# Substitutions in a minibinder against an LCCL domain-containing protein

The target is an LCCL domain-containing protein from Hucho hucho.

Target sequence: QIIVYVCVCVVTHYPPTTPSVVPAIECDVRAGKINLPEFIAKCPSDCKQTKSQIYGTGVFASISSICNAAIHSGVITNSGGKVIVRKMAGQNIYRGSNSHGLRSLSLPKWRESFVVSVGKPKKGVIYPSTLDYIPSRPTYSKTGEVEFFF

Starting binder: SIKEELENFASSFKDMSFSDQSEFLSGGGAQYALKDILEADSSFSKEEQKLIKDTIDYFKQMARIVRKKGLSDEEKEKEVSALLEKLEKFVASQ

Co-folded model of the target and the binder:
Amino acid sequence: QIIVYVCVCVVTHYPPTTPSVVPAIECDVRAGKINLPEFIAKCPSDCKQTKSQIYGTGVFASISSICNAAIHSGVITNSGGKVIVRKMAGQNIYRGSNSHGLRSLSLPKWRESFVVSVGKPKKGVIYPSTLDYIPSRPTYSKTGEVEFFF
Amino acid sequence: SIKEELENFASSFKDMSFSDQSEFLSGGGAQYALKDILEADSSFSKEEQKLIKDTIDYFKQMARIVRKKGLSDEEKEKEVSALLEKLEKFVASQ
């Protein structure tokens, strides 16, 4: 549900959470920063150029960028698109490779993994809200509350 | 505990082939991964934060070994292994 108000031409408070057009995530957003077991993400074009780090092949350590993992897996191209991210248990080792023009690196044991796919999401799989991000440093919102975002 | 996580991380790194170790070190992977842990939890004590940072420094030293010119891969592997033993003992003593 979107409430559009003429008087909000300056973003001085919390932006709308469910716009009619879902914004793309940044190319460097890591799966581990989103606290949902499964979710939809819209990847922008040109993430390949950012060279955001990815670890693994097919199954990635959750410190990997979502969108470059998706390109490396071949589920989207550098034109971007919607992906479904599913979190999985960590692996004792992740092996890097060259795939679809991206190099992923190897990583020792990590606590959490993910895979990426496309297609129809299962019922209840949603786009993350700002509340689903794991905080990194204090950030002051326009409402005056202290918020932590990662 | 963070001590156990670092012990498990180091043990897993030890089990990687030297080729995989070199690739990980050259890419700055230890700083990238362990800094993520530090940033994800602001509740670490100063001692815990120092342990993570010191562990990163050990991996940085290993990365410098991998980058050295004039050492064979065999020599680099021996030096990395020696530093890894020191790291394991250091973390265990915490």
């Amino acid at each position: 549900q979107i409430i559009v108000y003429v008087c909000v031409c300056v973003v001085t408070h919390y932006p709308p959470t469910t716009p009619s057009v879902v914004p793309a995530i940044e190319c460097d957003v890591r799966a581990g920063k989103i606290n949902l077991p499964e979710f939809i993400a819209k990847c922008p074009s040109d993430c390949k150029q950012t060279k955001s780090q990815i670890y693994g092949t097919g199954v990635f350590a959750s410190i990997s960028s979502i969108c470059n993992a998706a390109i490396h897996s071949g589920v989207i191209t550098n034109s971007g698109g919607k992906v479904i991210v599913r979190k999985m248990a960590g692996q004792n080792i992740y092996r890097g490779s060259n795939s679809h023009g991206l190099r992923s690196l190897s990583l020792p044991k990590w606590r959490e993994s993910f895979v990426v796919s496309v297609g129809k999401p299962k019922k209840g799989v949603i786009y993350p809200s700002t509340l689903d991000y794991i905080p990194s440093r204090p950030t002051y919102s326009k409402t005056g509350e202290v918020e932590f975002f990662f | 505990s963070i001590k156990e996580e670092l012990e498990n991380f180091a043990s897993s790194f030890k089990d990687m082939s030297f080729s995989d170790q070199s690739e990980f070190l050259s890419g700055g992977g230890a700083q990238y991964a362990l800094k993520d842990i530090l940033e994800a939890d602001s509740s670490f004590s100063k001692e815990e934060q120092k342990l993570i940072k010191d562990t990163i420094d050990y991996f940085k030293q290993m990365a410098r070994i991998v980058r050295k010119k004039g050492l064979s891969d065999e020599e680099k592997e021996k030096e990395v292994s020696a530093l890894l033993e020191k790291l394991e003992k250091f973390v265990a003593s915490q």

All structures and binding outcomes described here are computed, not measured.

## Asparagine 8 to histidine and phenylalanine 24 to methionine

These substitutions, in helices 1 and 2, are predicted to destabilize the complex relative to the starting design, our first incumbent. Binder Asn8 only grazes target Lys109, and histidine finds no steady partner. The Phe24 ring rests on target Leu107 and Pro108; flexible methionine also reaches Ile93 and Ser106. However, the binder shifts and its Glu23 loses a salt bridge to target Arg103, which may outweigh the added packing.

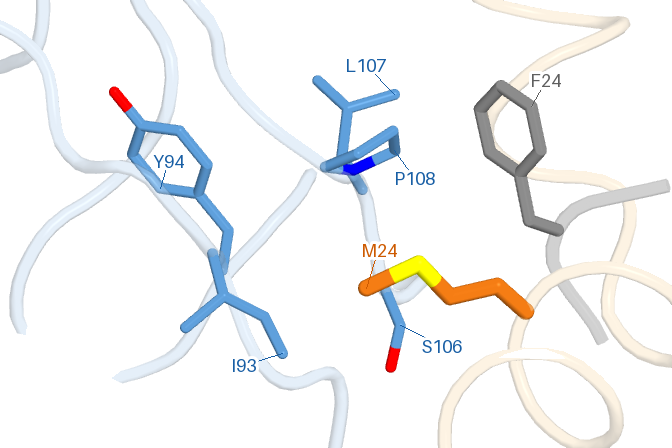
Phenylalanine 24 to methionine near target Ile93, Leu107 and Pro108, with the old side chain gray, the new one orange and target residues blue. The close-ups each come from a single predicted structure, whose polar contacts are dashed; the text goes by what most predictions agree on, which may be fewer bonds.

## Phenylalanine 24 to tyrosine and isoleucine 37 to leucine

Once these substitutions are made, the binder is expected to grip far more loosely than the incumbent. The mutant has no reliable placement on the target. Tyrosine brings a polar hydroxyl to the target's nonpolar Leu107 and Pro108, while leucine reshapes a helix 3 side chain that lies against target Trp110. Either could spoil a close fit.

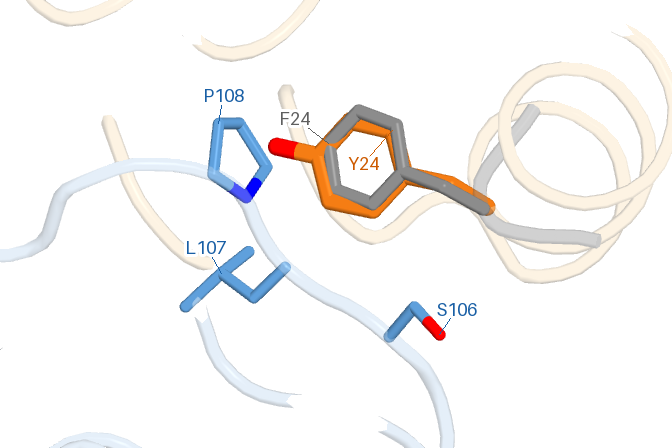
Phenylalanine 24 to tyrosine beside target Ser106, Leu107 and Pro108.

## Phenylalanine 13 to leucine and aspartate 36 to isoleucine

This mutant's predicted affinity sinks far below the incumbent's, and its position on the target is uncertain. Leucine replaces a helix 1 ring that touches target Pro108. In helix 3, isoleucine removes the charge that pairs with target Arg30 and Lys33, and a hydrocarbon plausibly suits those positive neighbors poorly.

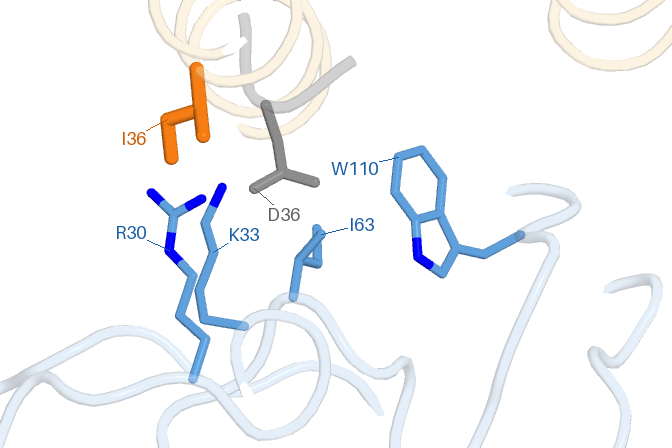
Aspartate 36 to isoleucine, laid onto the earlier pose near target Arg30, Lys33 and Ile63.

## Serine 12 to methionine and glycine 27 to serine

Modelled with the target, this mutant is seemingly a weaker binder, with no dependable pose. In the incumbent, Ser12 of helix 1 hydrogen-bonds to the backbone of target Asn92 and Lys109, and the backbone of Gly27 in helix 2 bonds to target Gln53. Methionine is bulkier than serine and lacks its hydroxyl, a possible cause, though the two substitutions cannot be separated.

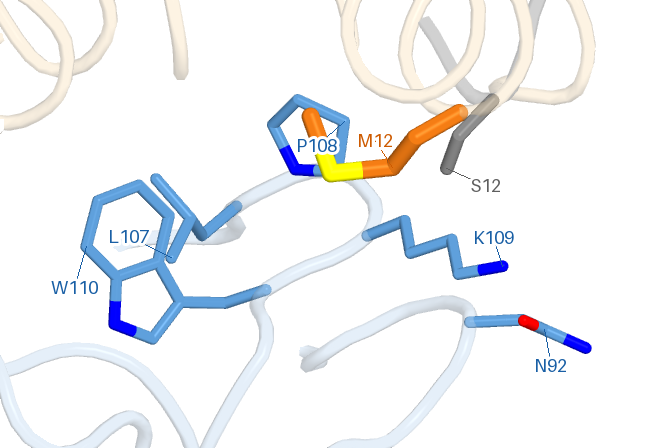
Serine 12 to methionine, laid onto the earlier pose near target Asn92, Pro108 and Lys109.

## Alanine 40 to serine and glutamate 79 to arginine

With these substitutions, the binder is predicted to grip the target far better. Ala40, in helix 3, merely brushes target Ile134, whereas serine's hydroxyl hydrogen-bonds to target Lys33. Binder Ser42 also settles against target Arg137. Position 79, in helix 5, has no lasting target contact before or after. The new bond is an appealing explanation, but the charge reversal could contribute indirectly. This mutant becomes the incumbent.

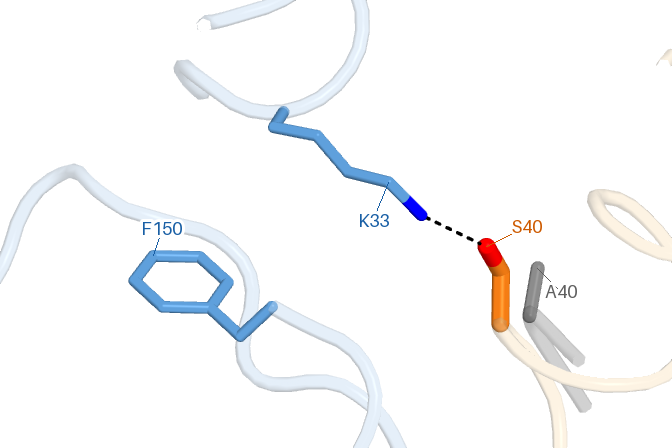
Alanine 40 to serine, with target Lys33 and Phe150.

## Phenylalanine 24 to asparagine

This substitution destabilizes the modelled complex. Asparagine hydrogen-bonds to the backbone of target Ser106 but gives up the packing on Leu107 and Pro108. Binder Phe9 also leaves target Trp110, and binder Tyr32 loses its bond to the backbone of target Ile63. A polar bond apparently cannot replace nonpolar coverage here.

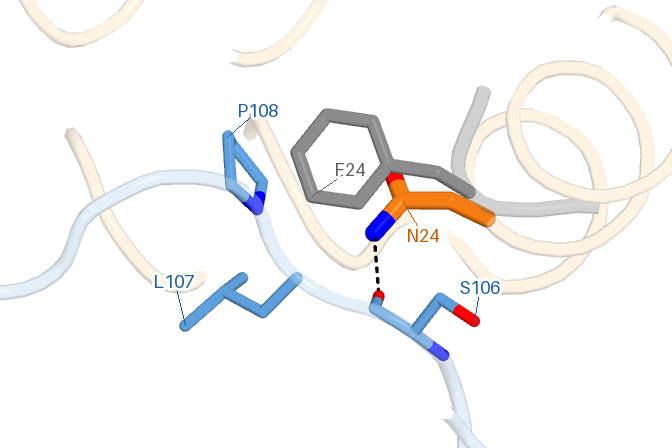
Phenylalanine 24 to asparagine beside target Ser106, Leu107 and Pro108.

## Serine 12 to glutamine and glutamate 23 to alanine

Once both are made, the binder should hold far more loosely than the incumbent, by prediction. It adopts a different pose, with Gln12 at target Arg30, Ser52 and Gln53, and Ala23 on target Trp110. Serine's bonds to the target backbone are gone, as are glutamate's salt bridge to target Arg103 and its packing on Leu105. Either loss might unseat the binder.

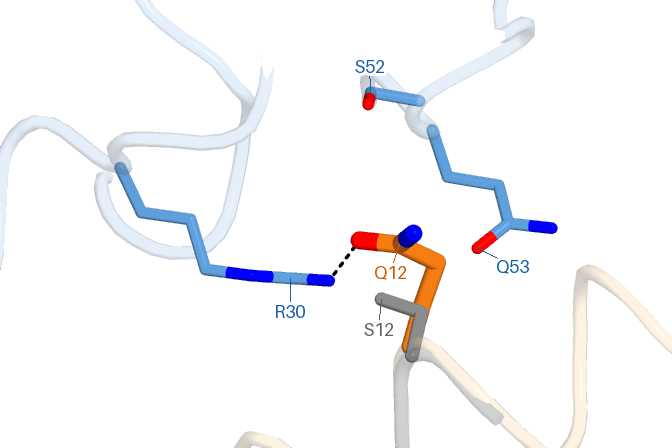
Serine 12 to glutamine near target Arg30, Ser52 and Gln53, with the old binder laid onto the new pose.

## Phenylalanine 9 to tyrosine and phenylalanine 24 to tyrosine

The computed affinity of this mutant falls far below the incumbent's. The pose changes: residue 9, in helix 1, moves from target Pro108 and Trp110 to Leu105, while residue 24 leaves Pro108 and lies on Ile63 and Leu107. Each ring gains only a hydroxyl, suggesting that at least one site lacks room or a polar partner for it.

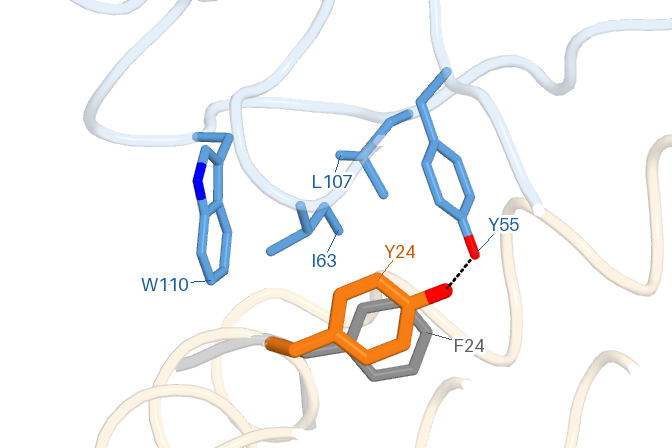
Phenylalanine 24 to tyrosine near target Tyr55, Ile63 and Leu107, with the old binder laid onto the new pose.

## Glutamate 23 to tyrosine and alanine 33 to aspartate

In the model, this mutant appears to be a much weaker binder, and no trustworthy pose emerges. Tyrosine cannot reproduce the salt bridge from helix 2 to target Arg103. Aspartate puts a charge in helix 3 where alanine's methyl group meets target Trp110. Both are plausible liabilities.

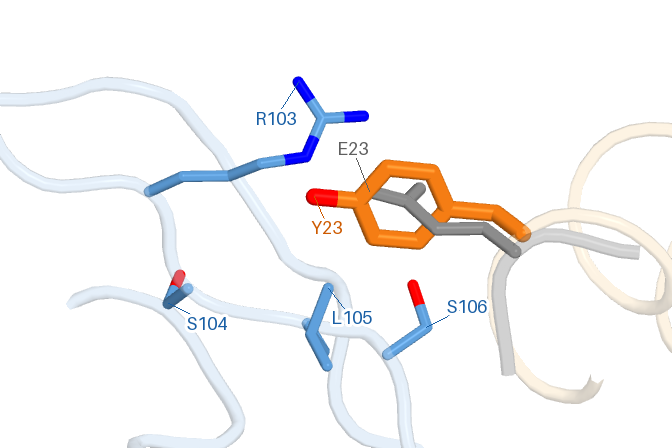
Glutamate 23 to tyrosine, laid onto the earlier pose near target Arg103 and Leu105.

## Alanine 33 to glutamate

With this substitution alone, the predicted grip is far worse. The binder again lacks a credible placement, so changing position 33 is enough to upset the model. The space against target Trp110 probably accepts neither added bulk nor a carboxylate cut off from water, which would also fit the aspartate result.

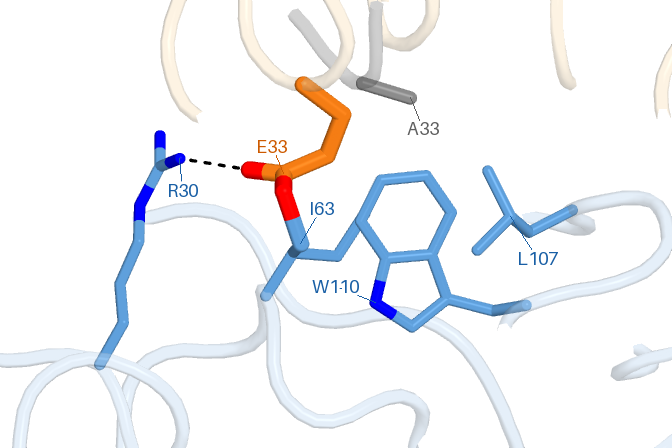
Alanine 33 to glutamate among target Arg30, Ile63, Leu107 and Trp110.

## Lysine 35 to asparagine and glutamate 39 to aspartate

These helix 3 substitutions are computed to stabilize the complex. Position 35 has no steady target contact in either form. Glu39 makes a backbone-to-backbone hydrogen bond with target Arg137 and leans on Phe149, while the shorter aspartate only skims Pro135, Ser136 and Arg137. The contacts do not explain the gain. Both substitutions carry forward into the new incumbent.

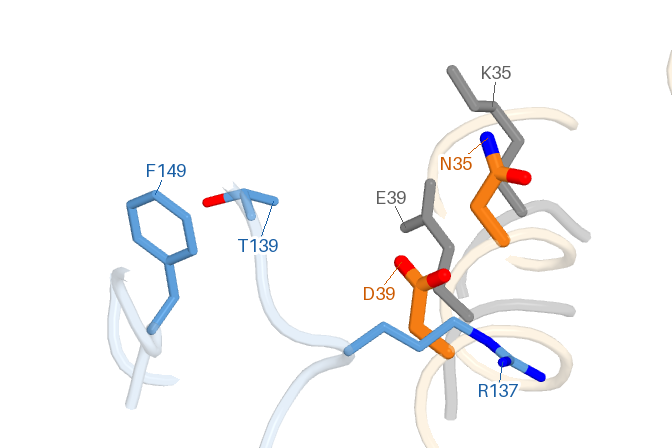
Glutamate 39 to aspartate and lysine 35 to asparagine, with target Arg137, Thr139 and Phe149.

## Phenylalanine 24 to leucine and aspartate 36 to asparagine

Once these are in place, the binder is expected to grip about as tightly as the incumbent, which stays. Leucine keeps nonpolar contact with target Leu107, trading Pro108 for Tyr55. Asparagine still rests on target Ile63, but the salt bridges to Arg30 and Lys33 vanish, along with binder Ser40's bond to that lysine. Those links seem dispensable in this combination, perhaps because asparagine preserves aspartate's size and polarity.

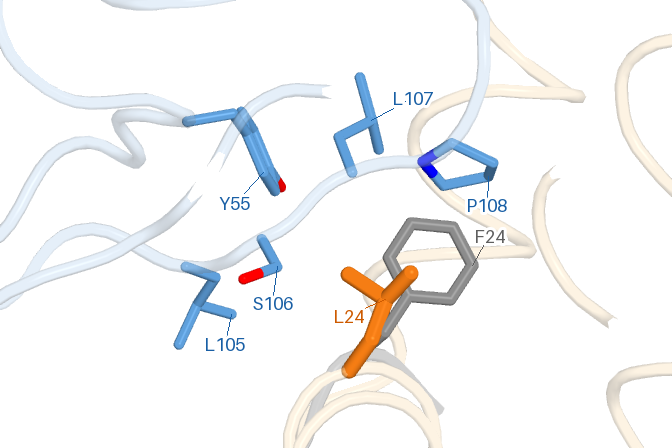
Phenylalanine 24 to leucine near target Tyr55, Leu107 and Pro108.

## Aspartate 20 to valine and aspartate 36 to glutamine

This mutant's expected affinity drops far below the incumbent's. In helix 2, valine largely loses aspartate's contact with target Ser106. Gln36 replaces the salt bridges with a hydrogen bond to target Arg30 and reaches Trp110, while binder Tyr32 and Ser40 lose their bonds to target Arg30 and Lys33, respectively. Since the Asn36 mutant manages without the salt bridges, glutamine's length or the valine may matter more than the charge at 36.

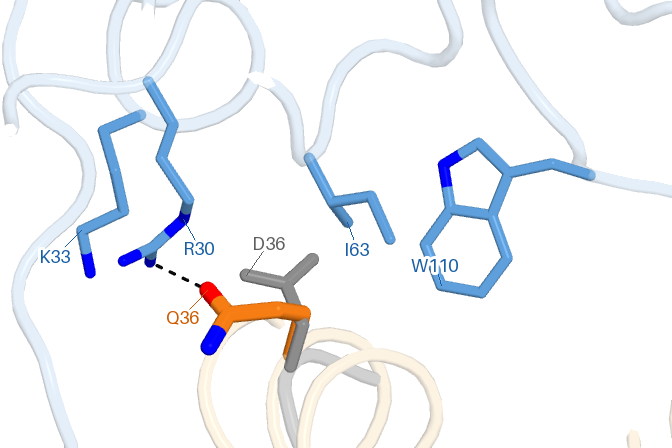
Aspartate 36 to glutamine among target Arg30, Lys33, Ile63 and Trp110.

## Tyrosine 32 to phenylalanine

Modelled in complex, this mutant is seemingly no different as a binder. Removing the hydroxyl in helix 3 costs hydrogen bonds to target Arg30 and the Ile63 backbone, but the ring still lies against Arg30, Gln53, Tyr55 and Ile63. Packing probably supplies most of this residue's value. The incumbent keeps tyrosine.

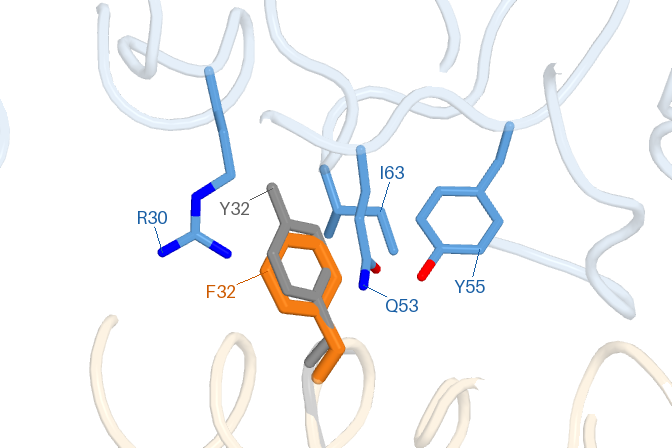
Tyrosine 32 to phenylalanine against target Arg30, Gln53, Tyr55 and Ile63.

## Serine 12 to phenylalanine and aspartate 39 to lysine

With these substitutions, the modelled binder grips the target worse. It takes another pose, with Phe12 on target Arg30, Gln53, Tyr55 and Ile63, the patch that binder Tyr32 normally covers. Lys39 loses aspartate's faint contacts near target Arg137. The ring may be too large for serine's site, though repulsion between the lysine and that arginine is also possible.

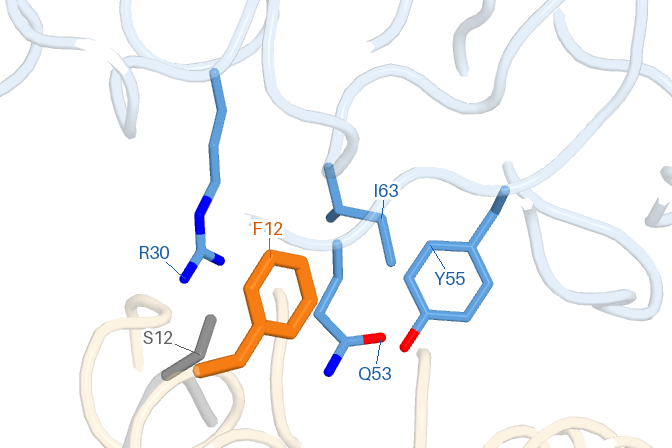
Serine 12 to phenylalanine near target Arg30, Gln53, Tyr55 and Ile63, with the old binder laid onto the new pose.

## Glycine 27 to lysine

This substitution is predicted to stabilize the complex. Glycine's backbone bond to target Gln53 disappears, as does a hydrogen bond from binder Tyr32 to target Arg30, but lysine now lies against target Leu105. Its long hydrocarbon stem likely covers surface that glycine cannot reach, and it may also steady helix 2. This mutant becomes the incumbent.

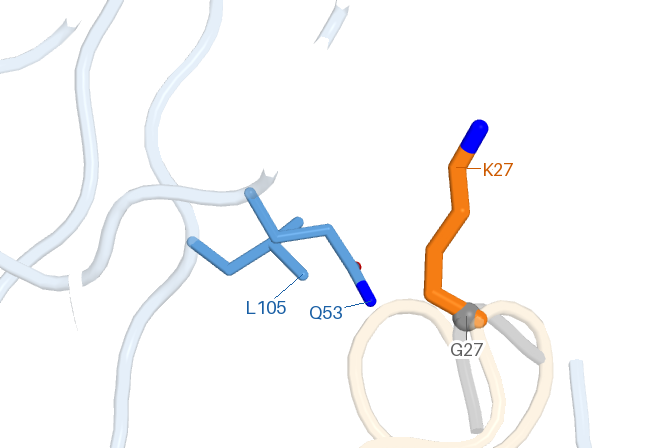
Glycine 27 to lysine, with target Gln53 and Leu105.

## Isoleucine 37 to methionine

Once this substitution is made, the predicted grip is about as tight as the incumbent's. Both side chains rest on target Trp110 and Arg111, so flexible methionine seems to fill the same role. Binder Leu34 gains contact with target Trp110, and binder Asp36 with target Arg30, without a clear benefit. Isoleucine stays.

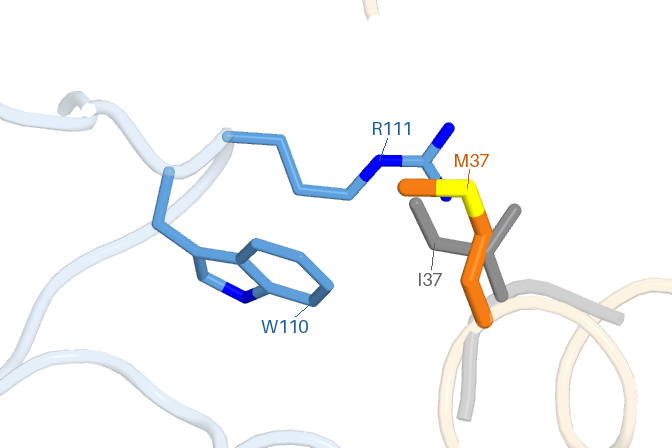
Isoleucine 37 to methionine against target Trp110 and Arg111.

## What the target wants from a binder

The best design carries glycine 27 to lysine, lysine 35 to asparagine, glutamate 39 to aspartate, alanine 40 to serine and glutamate 79 to arginine. It is predicted to bind far better than the starting design, through a confidently modelled interface.

Final binder: SIKEELENFASSFKDMSFSDQSEFLSKGGAQYALNDILDSDSSFSKEEQKLIKDTIDYFKQMARIVRKKGLSDEEKEKRVSALLEKLEKFVASQ

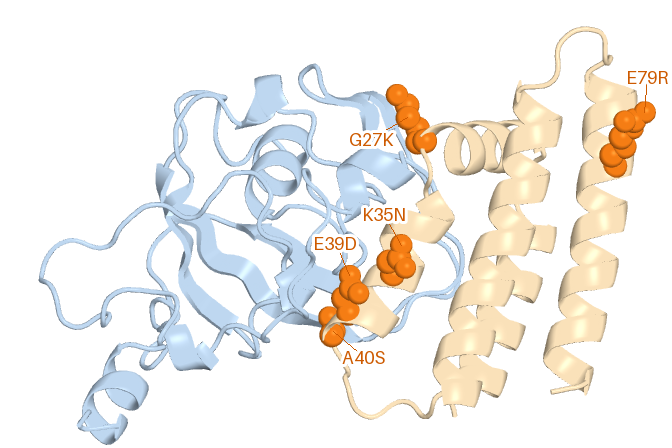
The whole final complex, with the target pale blue, the binder pale orange and the side chains that differ from the start as orange spheres.

The predictions favor nonpolar coverage of target Leu107, Pro108 and Trp110, supplied by binder Phe9, Phe13, Phe24, Ala33 and Ile37. Position 33 appears to need a small, uncharged side chain. Position 24 suits phenylalanine and may accept leucine, while 37 accepts isoleucine or methionine. Position 32 does well with either tyrosine or phenylalanine against target Tyr55 and Ile63, and lysine at 27 extends coverage to target Leu105.

Around this core, the models favor keeping Ser12 against the target backbone, Asp20 beside target Ser106 and Glu23 paired with target Arg103, although these were only changed alongside other positions. Short polar side chains at binder positions 36 and 40 suit the region around target Arg30 and Lys33.

The predictions argue against acidic residues at 33 and asparagine at 24 and, less directly, against tyrosine at 9 or 24 and larger side chains at 12. An added hydrogen bond is no guarantee of a better computed fit, especially when it displaces nonpolar packing.